# Tuning an antibody Fv against a Macrococcus PepSY domain protein

The target was a PepSY domain-containing protein from Macrococcus: MKKYQIIIPVIVVTGIIAYQLRHHMTMQHPETLLQQVLTNFDHVTGSAIVYEPEKQEKFGQISHIYRGIINTQDKDYEFTVDAYTGELIDTIEI

The starting Fv, with heavy (HC) and light (LC) chains each numbered sequentially: VH: QVQLQESGPGLVKPSETLSLTCTVSGGSISGHRSSWVRQPPGKGLEWIGYIKSADNKKYNPSLKSRLTISVDMSKSQFSLTLSSATAADTAVYYCARKPDDPFGRELAYWGQGTLVTVSS VL: DIVMTQSPLSLPVTPGEPASISCRSSQSLQPFSGIYYLAWYLQKPGQSPQLLIYLASNRFSGVPDRFSGSGSGTDFTLKISRVEAEDVGVYYCMQTLESPYTFGQGTRLEIK

The two are predicted to dock like this:
Amino acid sequence: MKKYQIIIPVIVVTGIIAYQLRHHMTMQHPETLLQQVLTNFDHVTGSAIVYEPEKQEKFGQISHIYRGIINTQDKDYEFTVDAYTGELIDTIEI
Amino acid sequence: QVQLQESGPGLVKPSETLSLTCTVSGGSISGHRSSWVRQPPGKGLEWIGYIKSADNKKYNPSLKSRLTISVDMSKSQFSLTLSSATAADTAVYYCARKPDDPFGRELAYWGQGTLVTVSS
Amino acid sequence: DIVMTQSPLSLPVTPGEPASISCRSSQSLQPFSGIYYLAWYLQKPGQSPQLLIYLASNRFSGVPDRFSGSGSGTDFTLKISRVEAEDVGVYYCMQTLESPYTFGQGTRLEIK
């Protein structure tokens, strides 16, 4: 069983979960977050996201993240996205 | 199906430049990581380097000072030059390419290989 | 450079018996959770290398299910559940975590 998802550029319409509580947020699906991350890149030729979230500590704060890869026509990137908010935290050219 | 084929002179004189071309058919070369690997007769495999674009290439440090890898998108070819050839450069040279899997960096598609002998 | 060490270097096997090849890296091949940049190749006599296993445990397309890969961190194993005559050749592991990409020294599998 693969531990990551590969998405060839395909537009997927998803419903937003009806509620978010400041005290009771749930992690978003990695598939959904990969689609959101893709919007930050042009000429994507491939992408993947690891299903298992990781803990990341920065500035004394712990966040939950997903990590993945974006391949474009010329360059390739590793990305980090917040598992709860979907915020693109980091992009590293590789 | 993607196919790769090496071409170039099989005999190179010492101190001259070793030059090979890999022709890719059955698929696009653009946007793909194109690689060279060599194998001295009777010995193991040595990774030479890859190119994806002019700004995206990696060379084995052991060869870097003599090595150029380039790509010609219009001919669906990528090439290897290794200057100042010595007998140590005698090997079967393979071109190869990684799969479409974004996490894949391994070489899934290989040419048949071509022997280059460096001899006076 | 990451050093890849294979054992055994020579592996005589009776057809129908299992075989196991070990590969050890000088540093972890896991850049992030669940991903290991380790591949296995078979080079049959007179042929180009062919990919068997990528990312430590995924069989490449067309590879028989008698081949399996496992491991994590620095220790990886290729297993052949029942060796067939066509499996003869030299097996290489390869790391692709960082440049230069490096191969193990090879394991020669032979029928005895």
């Amino acid at each position: 069983m693969k531990k990551y998802q590969i998405i060839i550029p395909v537009i997927v319409v998803t419903g937003i979960i009806a509620y978010q509580l400041r005290h009771h947020m749930t992690m978003q699906h990695p598939e959904t977050l990969l689609q959101q991350v893709l919007t930050n890149f042009d000429h994507v030729t491939g992408s993947a996201i690891v299903y298992e979230p990781e803990k990341q500590e920065k500035f004394g704060q712990i966040s939950h993240i997903y990590r993945g890869i974006i391949n474009t026509q010329d360059k390739d990137y590793e990305f980090t996205v917040d598992a709860y908010t979907g915020e693109l935290i980091d992009t590293i050219e590789i | 199906q993607v196919q790769l084929q090496e071409s170039g002179p099989g005999l190179v004189k010492p101190s001259e430049t070793l030059s090979l071309t890999c022709t890719v058919s059955g698929g696009s070369i653009s946007g793909h990581r194109s690689s060279w690997v060599r194998q001295p007769p009777g010995k193991g495999l040595e990774w030479i380097g890859y190119i994806k674009s002019a700004d995206n290439k990696k060379y084995n440090p052991s060869l870097k000072s003599r090595l150029t890898i380039s790509v010609d998108m219009s001919k669906s070819q990528f090439s290897l030059t290794l200057s100042s050839a010595t007998a140590a450069d005698t090997a079967v040279y393979y071109c190869a390419r990684k799969p479409d899997d974004p996490f894949g960096r391994e070489l899934a598609y290989w040419g048949q290989g071509t022997l280059v002998t460096v001899s006076s | 450079d990451i050093v890849m060490t294979q054992s055994p270097l020579s592996l005589p096997v009776t057809p129908g018996e299992p075989a196991s090849i070990s590969c050890r890296s000088s540093q972890s091949l896991q850049p992030f959770s669940g991903i290991y940049y380790l591949a296995w190749y078979l080079q049959k006599p007179g042929q180009s290398p062919q990919l068997l296993i990528y990312l430590a445990s995924n069989r490449f397309s067309g590879v028989p299910d008698r081949f399996s890969g496992s491991g994590s961190g620095t220790d990886f194993t290729l297993k052949i559940s029942r060796v067939e005559a066509e499996d003869v050749g030299v097996y290489y592991c390869m790391q692709t975590l960082e440049s230069p990409y490096t191969f193990g020294q090879g394991t020669r599998l032979e029928i005895k």

All structures and binding effects described here were computed, not measured.

## Candidate 1: HC Lys52Tyr and HC Arg105Lys

Swapping HC Lys52Tyr and HC Arg105Lys together was predicted to impair binding severely. In the template, initially the starting design, CDR-H2's Lys52 formed a salt bridge with target Asp76, hydrogen-bonded to the Thr72 backbone and rested against Asp74. Arg105, in CDR-H3, only grazed target Glu78 and Ile94. The candidate could not be placed reliably, and this pair alone could not show which swap was responsible.

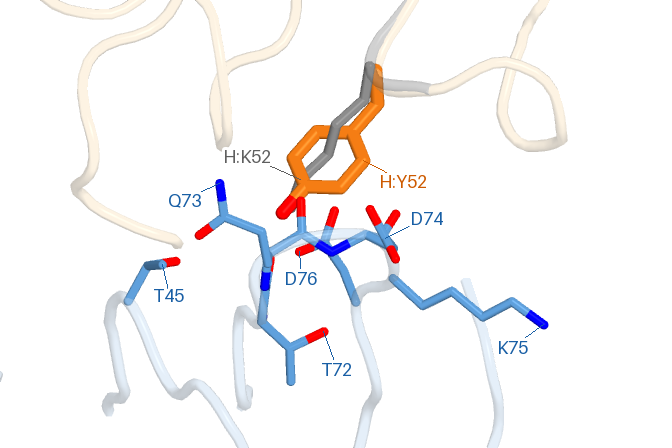
HC Lys52Tyr laid onto the template's pose near target Thr72, Asp74 and Asp76, with the old side chain gray, the new one orange and target residues blue. Here and below, any dashes link polar atoms that lie close in one sampled model; the description keeps to bonds found in a majority of the models.

## Candidate 2: LC Ser33Gln

LC Ser33Gln, in CDR-L1, left predicted affinity about the same. Serine had hydrogen-bonded to target Glu52, whereas glutamine simply lay against it. The backbone hydrogen bond and packing with target Glu54 survived, suggesting that these mattered more than the bond to Glu52. The template kept serine.

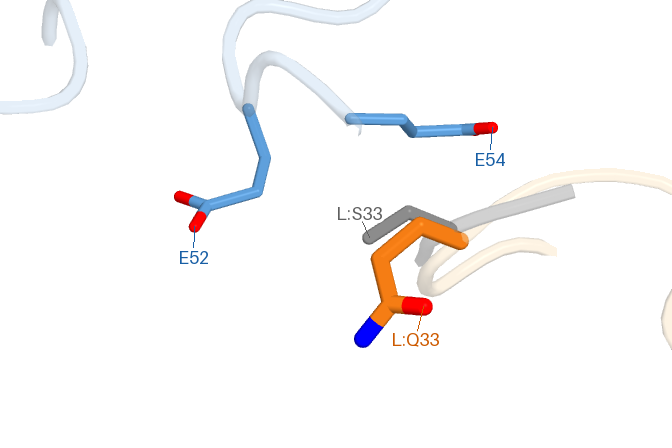
LC Ser33Gln with target Glu52 and Glu54.

## Candidate 3: HC Gly31Tyr

The CDR-H1 swap HC Gly31Tyr came out level in the prediction. Glycine had hardly reached target Gln73, while tyrosine hydrogen-bonded to it and packed against both it and Thr45. However, HC Ser30 lost its own bond to Gln73, so the gain may have been offset. Glycine stayed.

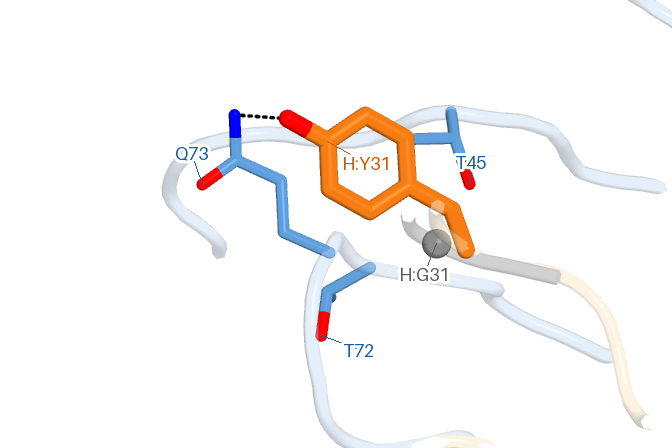
HC Gly31Tyr with target Thr45, Thr72 and Gln73.

## Candidate 4: HC Lys98Arg

HC Lys98Arg was predicted to be harmless but no help. This CDR-H3 lysine had no lasting target contact, and the longer arginine just brushed target Asn71 and Asp76. HC Arg33 also gained a hydrogen bond to the backbone of target Ile94, apparently worth little. The swap was not adopted.

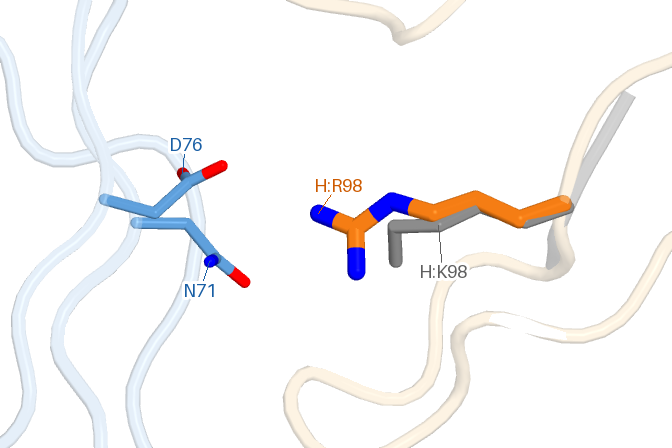
HC Lys98Arg with target Asn71 and Asp76.

## Candidate 5: HC Lys52Tyr

On its own, HC Lys52Tyr came out far behind in the prediction. No dependable pose emerged, so this swap was enough to reproduce the setback of Candidate 1. Lysine's flexible, positive side chain suited the acidic patch of target Asp74 and Asp76, and a bulky neutral ring could not replace its salt bridge. Lys52 remained.

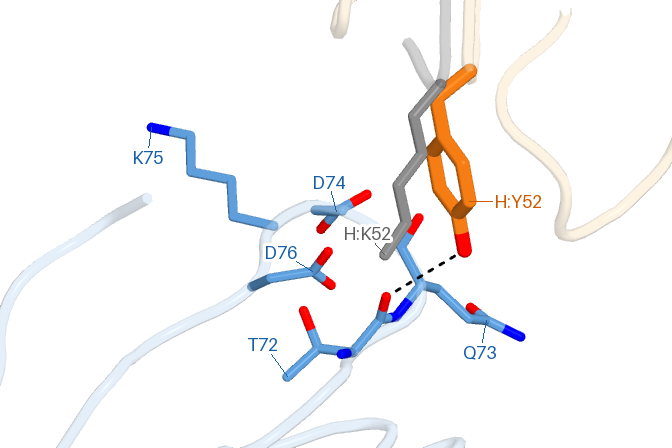
HC Lys52Tyr with target Thr72, Gln73, Asp74, Lys75 and Asp76.

## Candidate 6: LC Phe32Leu

With LC Phe32Leu, predicted affinity was lower. The CDR-L1 phenylalanine had lain across target Val50, Arg67, Ile69 and Glu78, all on strands. Leucine is also hydrophobic but lacks the broad, flat face, and probably covered this surface less well. Its pose was uncertain, and the template kept the ring.

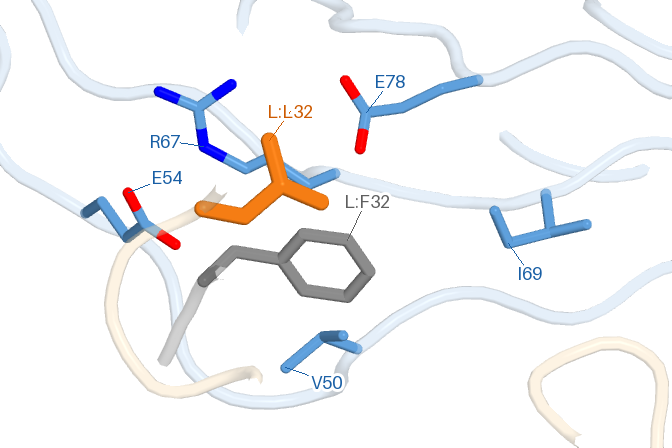
LC Phe32Leu with target Val50, Arg67, Ile69 and Glu78.

## Candidate 7: HC Asp101Glu

HC Asp101Glu made little difference to predicted binding. In CDR-H3, aspartate had formed a salt bridge with target Lys2, hydrogen-bonded to Tyr4 and packed against Tyr4 and Ile6. Glutamate kept the charge but held none of these contacts steadily, which suggested they were individually dispensable. The template was unchanged.

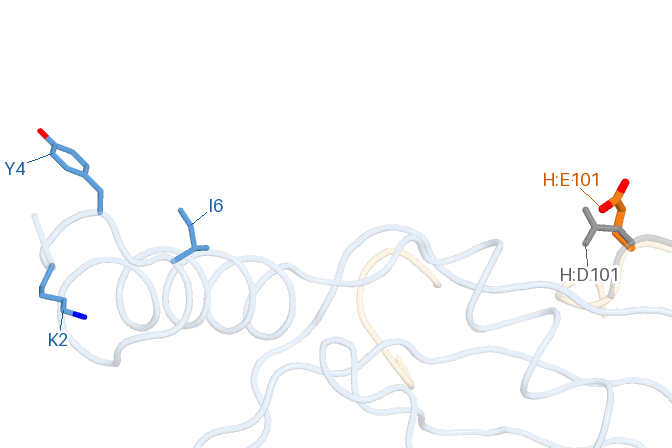
HC Asp101Glu with target Lys2, Tyr4 and Ile6.

## Candidate 8: HC Pro102Val

HC Pro102Val was expected to give a much weaker binder. This CDR-H3 proline had nestled against target Ile6 and the small strand residues Gly46, Ser47 and Ala48. Its compact ring restrains the backbone, so branched valine may have spoiled either the close fit or the loop's shape. The modelled placement became unreliable, and proline stayed.

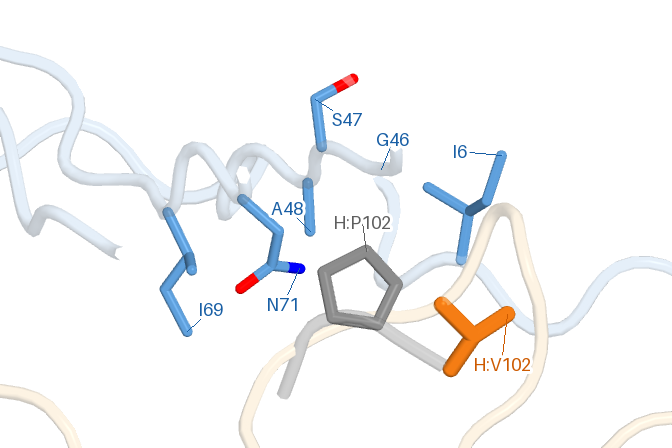
HC Pro102Val with target Ile6, Gly46, Ser47 and Ala48.

## Candidate 9: HC Phe103Met and LC Tyr37Leu

Together, HC Phe103Met and LC Tyr37Leu were predicted to improve binding. In CDR-H3, phenylalanine had packed against target Tyr4, Ala48, Val50 and Ile69, of which methionine retained Tyr4 and Ile69. The CDR-L1 tyrosine had skimmed target Ile69, and leucine made no persistent contact.

Meanwhile, HC Arg105 gained a salt bridge with target Glu78. The smaller side chains may have let the loops settle differently, though neither swap could be credited alone. This candidate became the template.

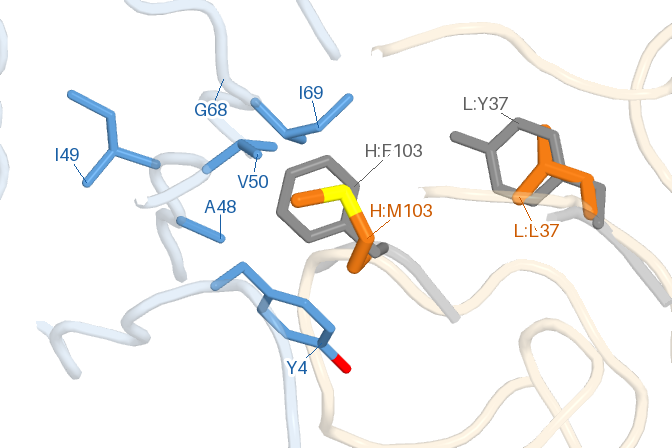
HC Phe103Met and LC Tyr37Leu with target Tyr4, Ala48, Val50 and Ile69.

## Candidate 10: HC Asp101Lys

Predicted affinity was far lower with HC Asp101Lys. The template's aspartate still paired with target Lys2 and bonded to Tyr4, whereas the candidate had no trustworthy pose. Since glutamate had been tolerated without those contacts, the likelier problem was placing a positive charge near the target's lysine-rich N-terminus. Aspartate was retained.

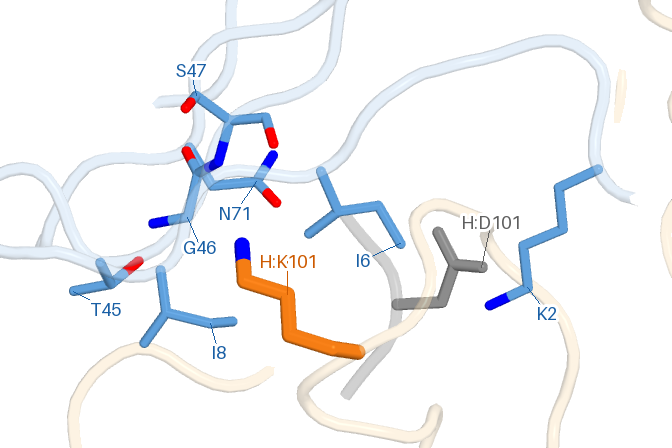
HC Asp101Lys overlaid on the template's pose, with target Lys2, Ile6 and Ile8.

## Candidate 11: HC Asp101Leu and HC Arg105Ile

Combining HC Asp101Leu with HC Arg105Ile was predicted to be very harmful. These hydrophobic replacements removed the charges that had paired Asp101 with target Lys2 and Arg105 with target Glu78, and no convincing pose was found. Either loss, or both, could have been responsible. Neither swap was carried forward.

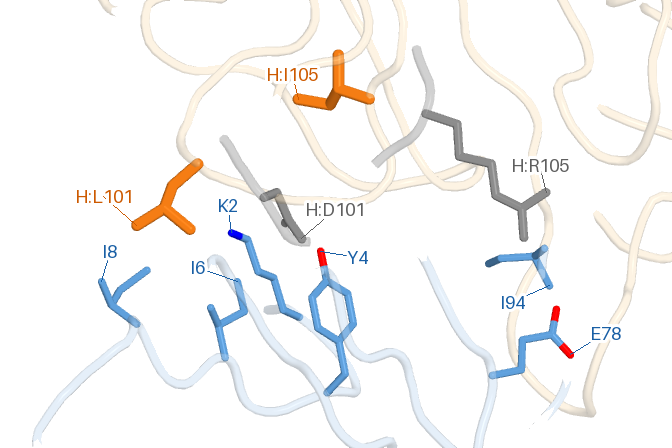
HC Asp101Leu and HC Arg105Ile overlaid on the template's pose, with target Lys2, Tyr4, Glu78 and Ile94.

## Candidate 12: HC Met103Arg

HC Met103Arg came out behind in the prediction. Methionine had packed against target Tyr4 and Ile69, but arginine leaned only on Ala48, and LC Pro31 lost its backbone hydrogen bond to target Arg67. A charged group probably suited this largely nonpolar patch less well than phenylalanine or methionine. Met103 stayed.

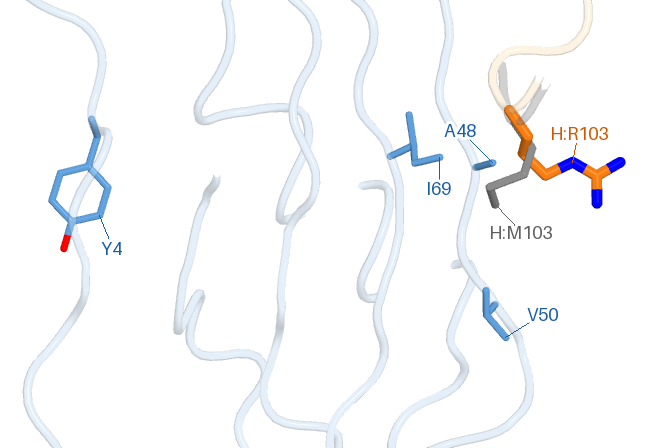
HC Met103Arg with target Tyr4, Ala48, Val50 and Ile69.

## Candidate 13: HC Lys52Glu and LC Phe32Trp

The candidate carrying HC Lys52Glu and LC Phe32Trp was expected to be a far weaker binder. Its pose could not be settled. Glutamate put a negative charge where lysine had faced target Asp74 and Asp76, making repulsion plausible. Tryptophan enlarged the ring that had covered target Val50 and Ile69, but its own effect could not be separated. Both swaps were dropped.

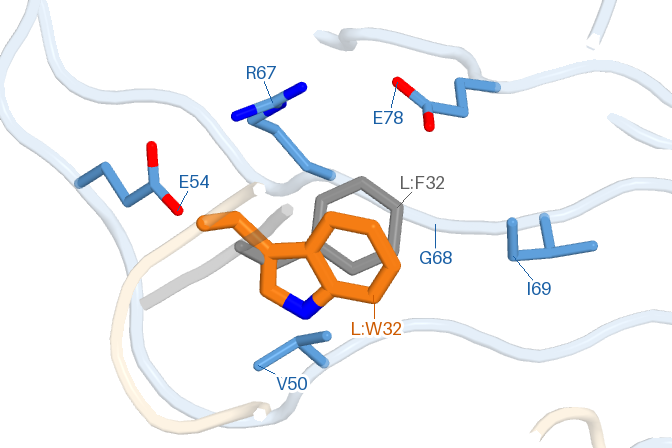
LC Phe32Trp overlaid on the template's pose, with target Val50, Arg67, Ile69 and Glu78.

## Candidate 14: LC Pro31Leu

LC Pro31Leu was predicted to improve binding greatly. The CDR-L1 proline had made a backbone hydrogen bond to target Arg67, while leucine only lightly touched target Ile69 and Glu78. These contacts did not explain so large a gain. One possibility was that removing proline's constraint helped the neighboring LC Phe32 seat itself. This became the new template.

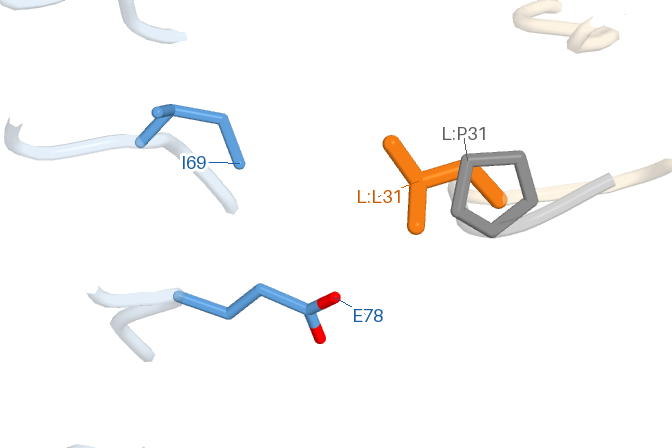
LC Pro31Leu with target Ile69 and Glu78.

## Candidate 15: HC Pro99Ile

With HC Pro99Ile, predicted affinity was higher. Neither residue made steady target contact from this CDR-H3 position, but LC Ile35 gained packing against target Val50. The benefit was therefore probably indirect, perhaps through a shift in how the loops sat together. The swap joined the template.

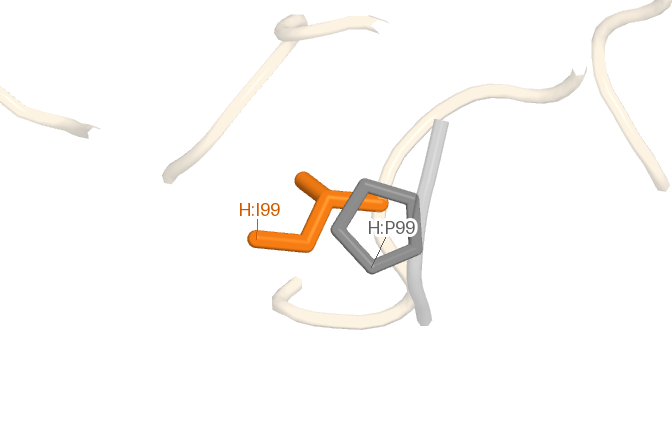
HC Pro99Ile, with no target residue close enough to be drawn.

## Candidate 16: HC Asp55Glu

HC Asp55Glu, in CDR-H2, finished about even in the prediction. Aspartate had made no lasting contact, and the longer glutamate brought its negative charge close to target Asp74. HC Ser53 gained a hydrogen bond to the backbone of that same residue, possibly balancing the repulsion. The template kept aspartate.

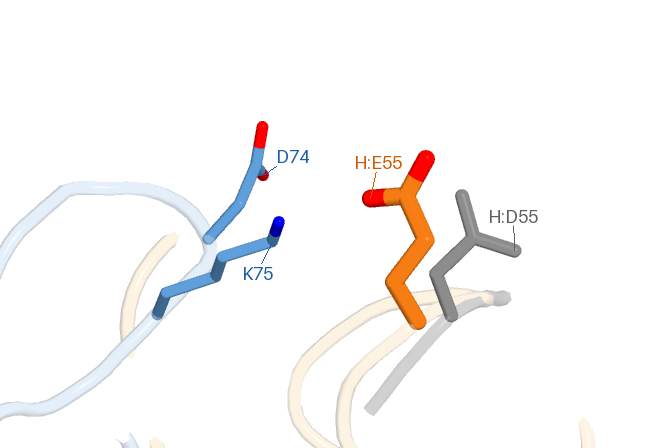
HC Asp55Glu with target Asp74 and Lys75.

## The best design

Candidate 15 was the best overall, carrying HC Pro99Ile, HC Phe103Met, LC Pro31Leu and LC Tyr37Leu. It was expected to be a much stronger binder than the starting design, and its interface was modelled with confidence.

Its sequence: VH: QVQLQESGPGLVKPSETLSLTCTVSGGSISGHRSSWVRQPPGKGLEWIGYIKSADNKKYNPSLKSRLTISVDMSKSQFSLTLSSATAADTAVYYCARKIDDPMGRELAYWGQGTLVTVSS VL: DIVMTQSPLSLPVTPGEPASISCRSSQSLQLFSGIYLLAWYLQKPGQSPQLLIYLASNRFSGVPDRFSGSGSGTDFTLKISRVEAEDVGVYYCMQTLESPYTFGQGTRLEIK

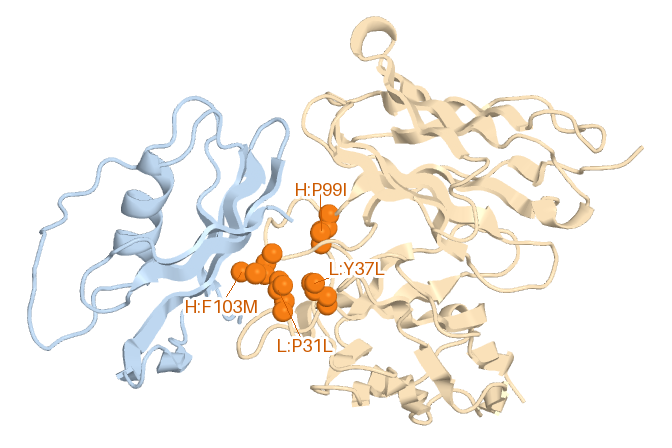
The whole final complex, with the target pale blue, the binder pale orange and side chains that differ from the start as orange spheres.

## What this target wants from a binder

The predictions favored positive side chains facing the target's acidic residues. In the best design, HC Lys52 and HC Arg33 paired with target Asp76, and HC Arg105 with Glu78. Lys52 had the clearest support, since every candidate replacing it fell far behind. Nearby, HC Ser30 and HC Asn56 hydrogen-bonded to the target loop at Gln73 and Asp74.

On the target's strands, the predictions favored close nonpolar packing: proline at HC 102 against Gly46 and Ser47, a hydrophobic residue such as methionine at HC 103 against Ala48 and Val50, and phenylalanine at LC 32 over Val50, Arg67 and Ile69. LC Ile35 added cover on Val50, while the LC Ser33 backbone held Glu54.

Leucine at LC 31 and isoleucine at HC 99 were preferred to proline despite little direct contact, but that preference did not extend to HC 102. An acidic residue looked safest at HC 101, although it had no steady contact in the best design. The predictions argued against lysine there, tyrosine at HC 52, valine at HC 102, arginine at HC 103 and leucine at LC 32.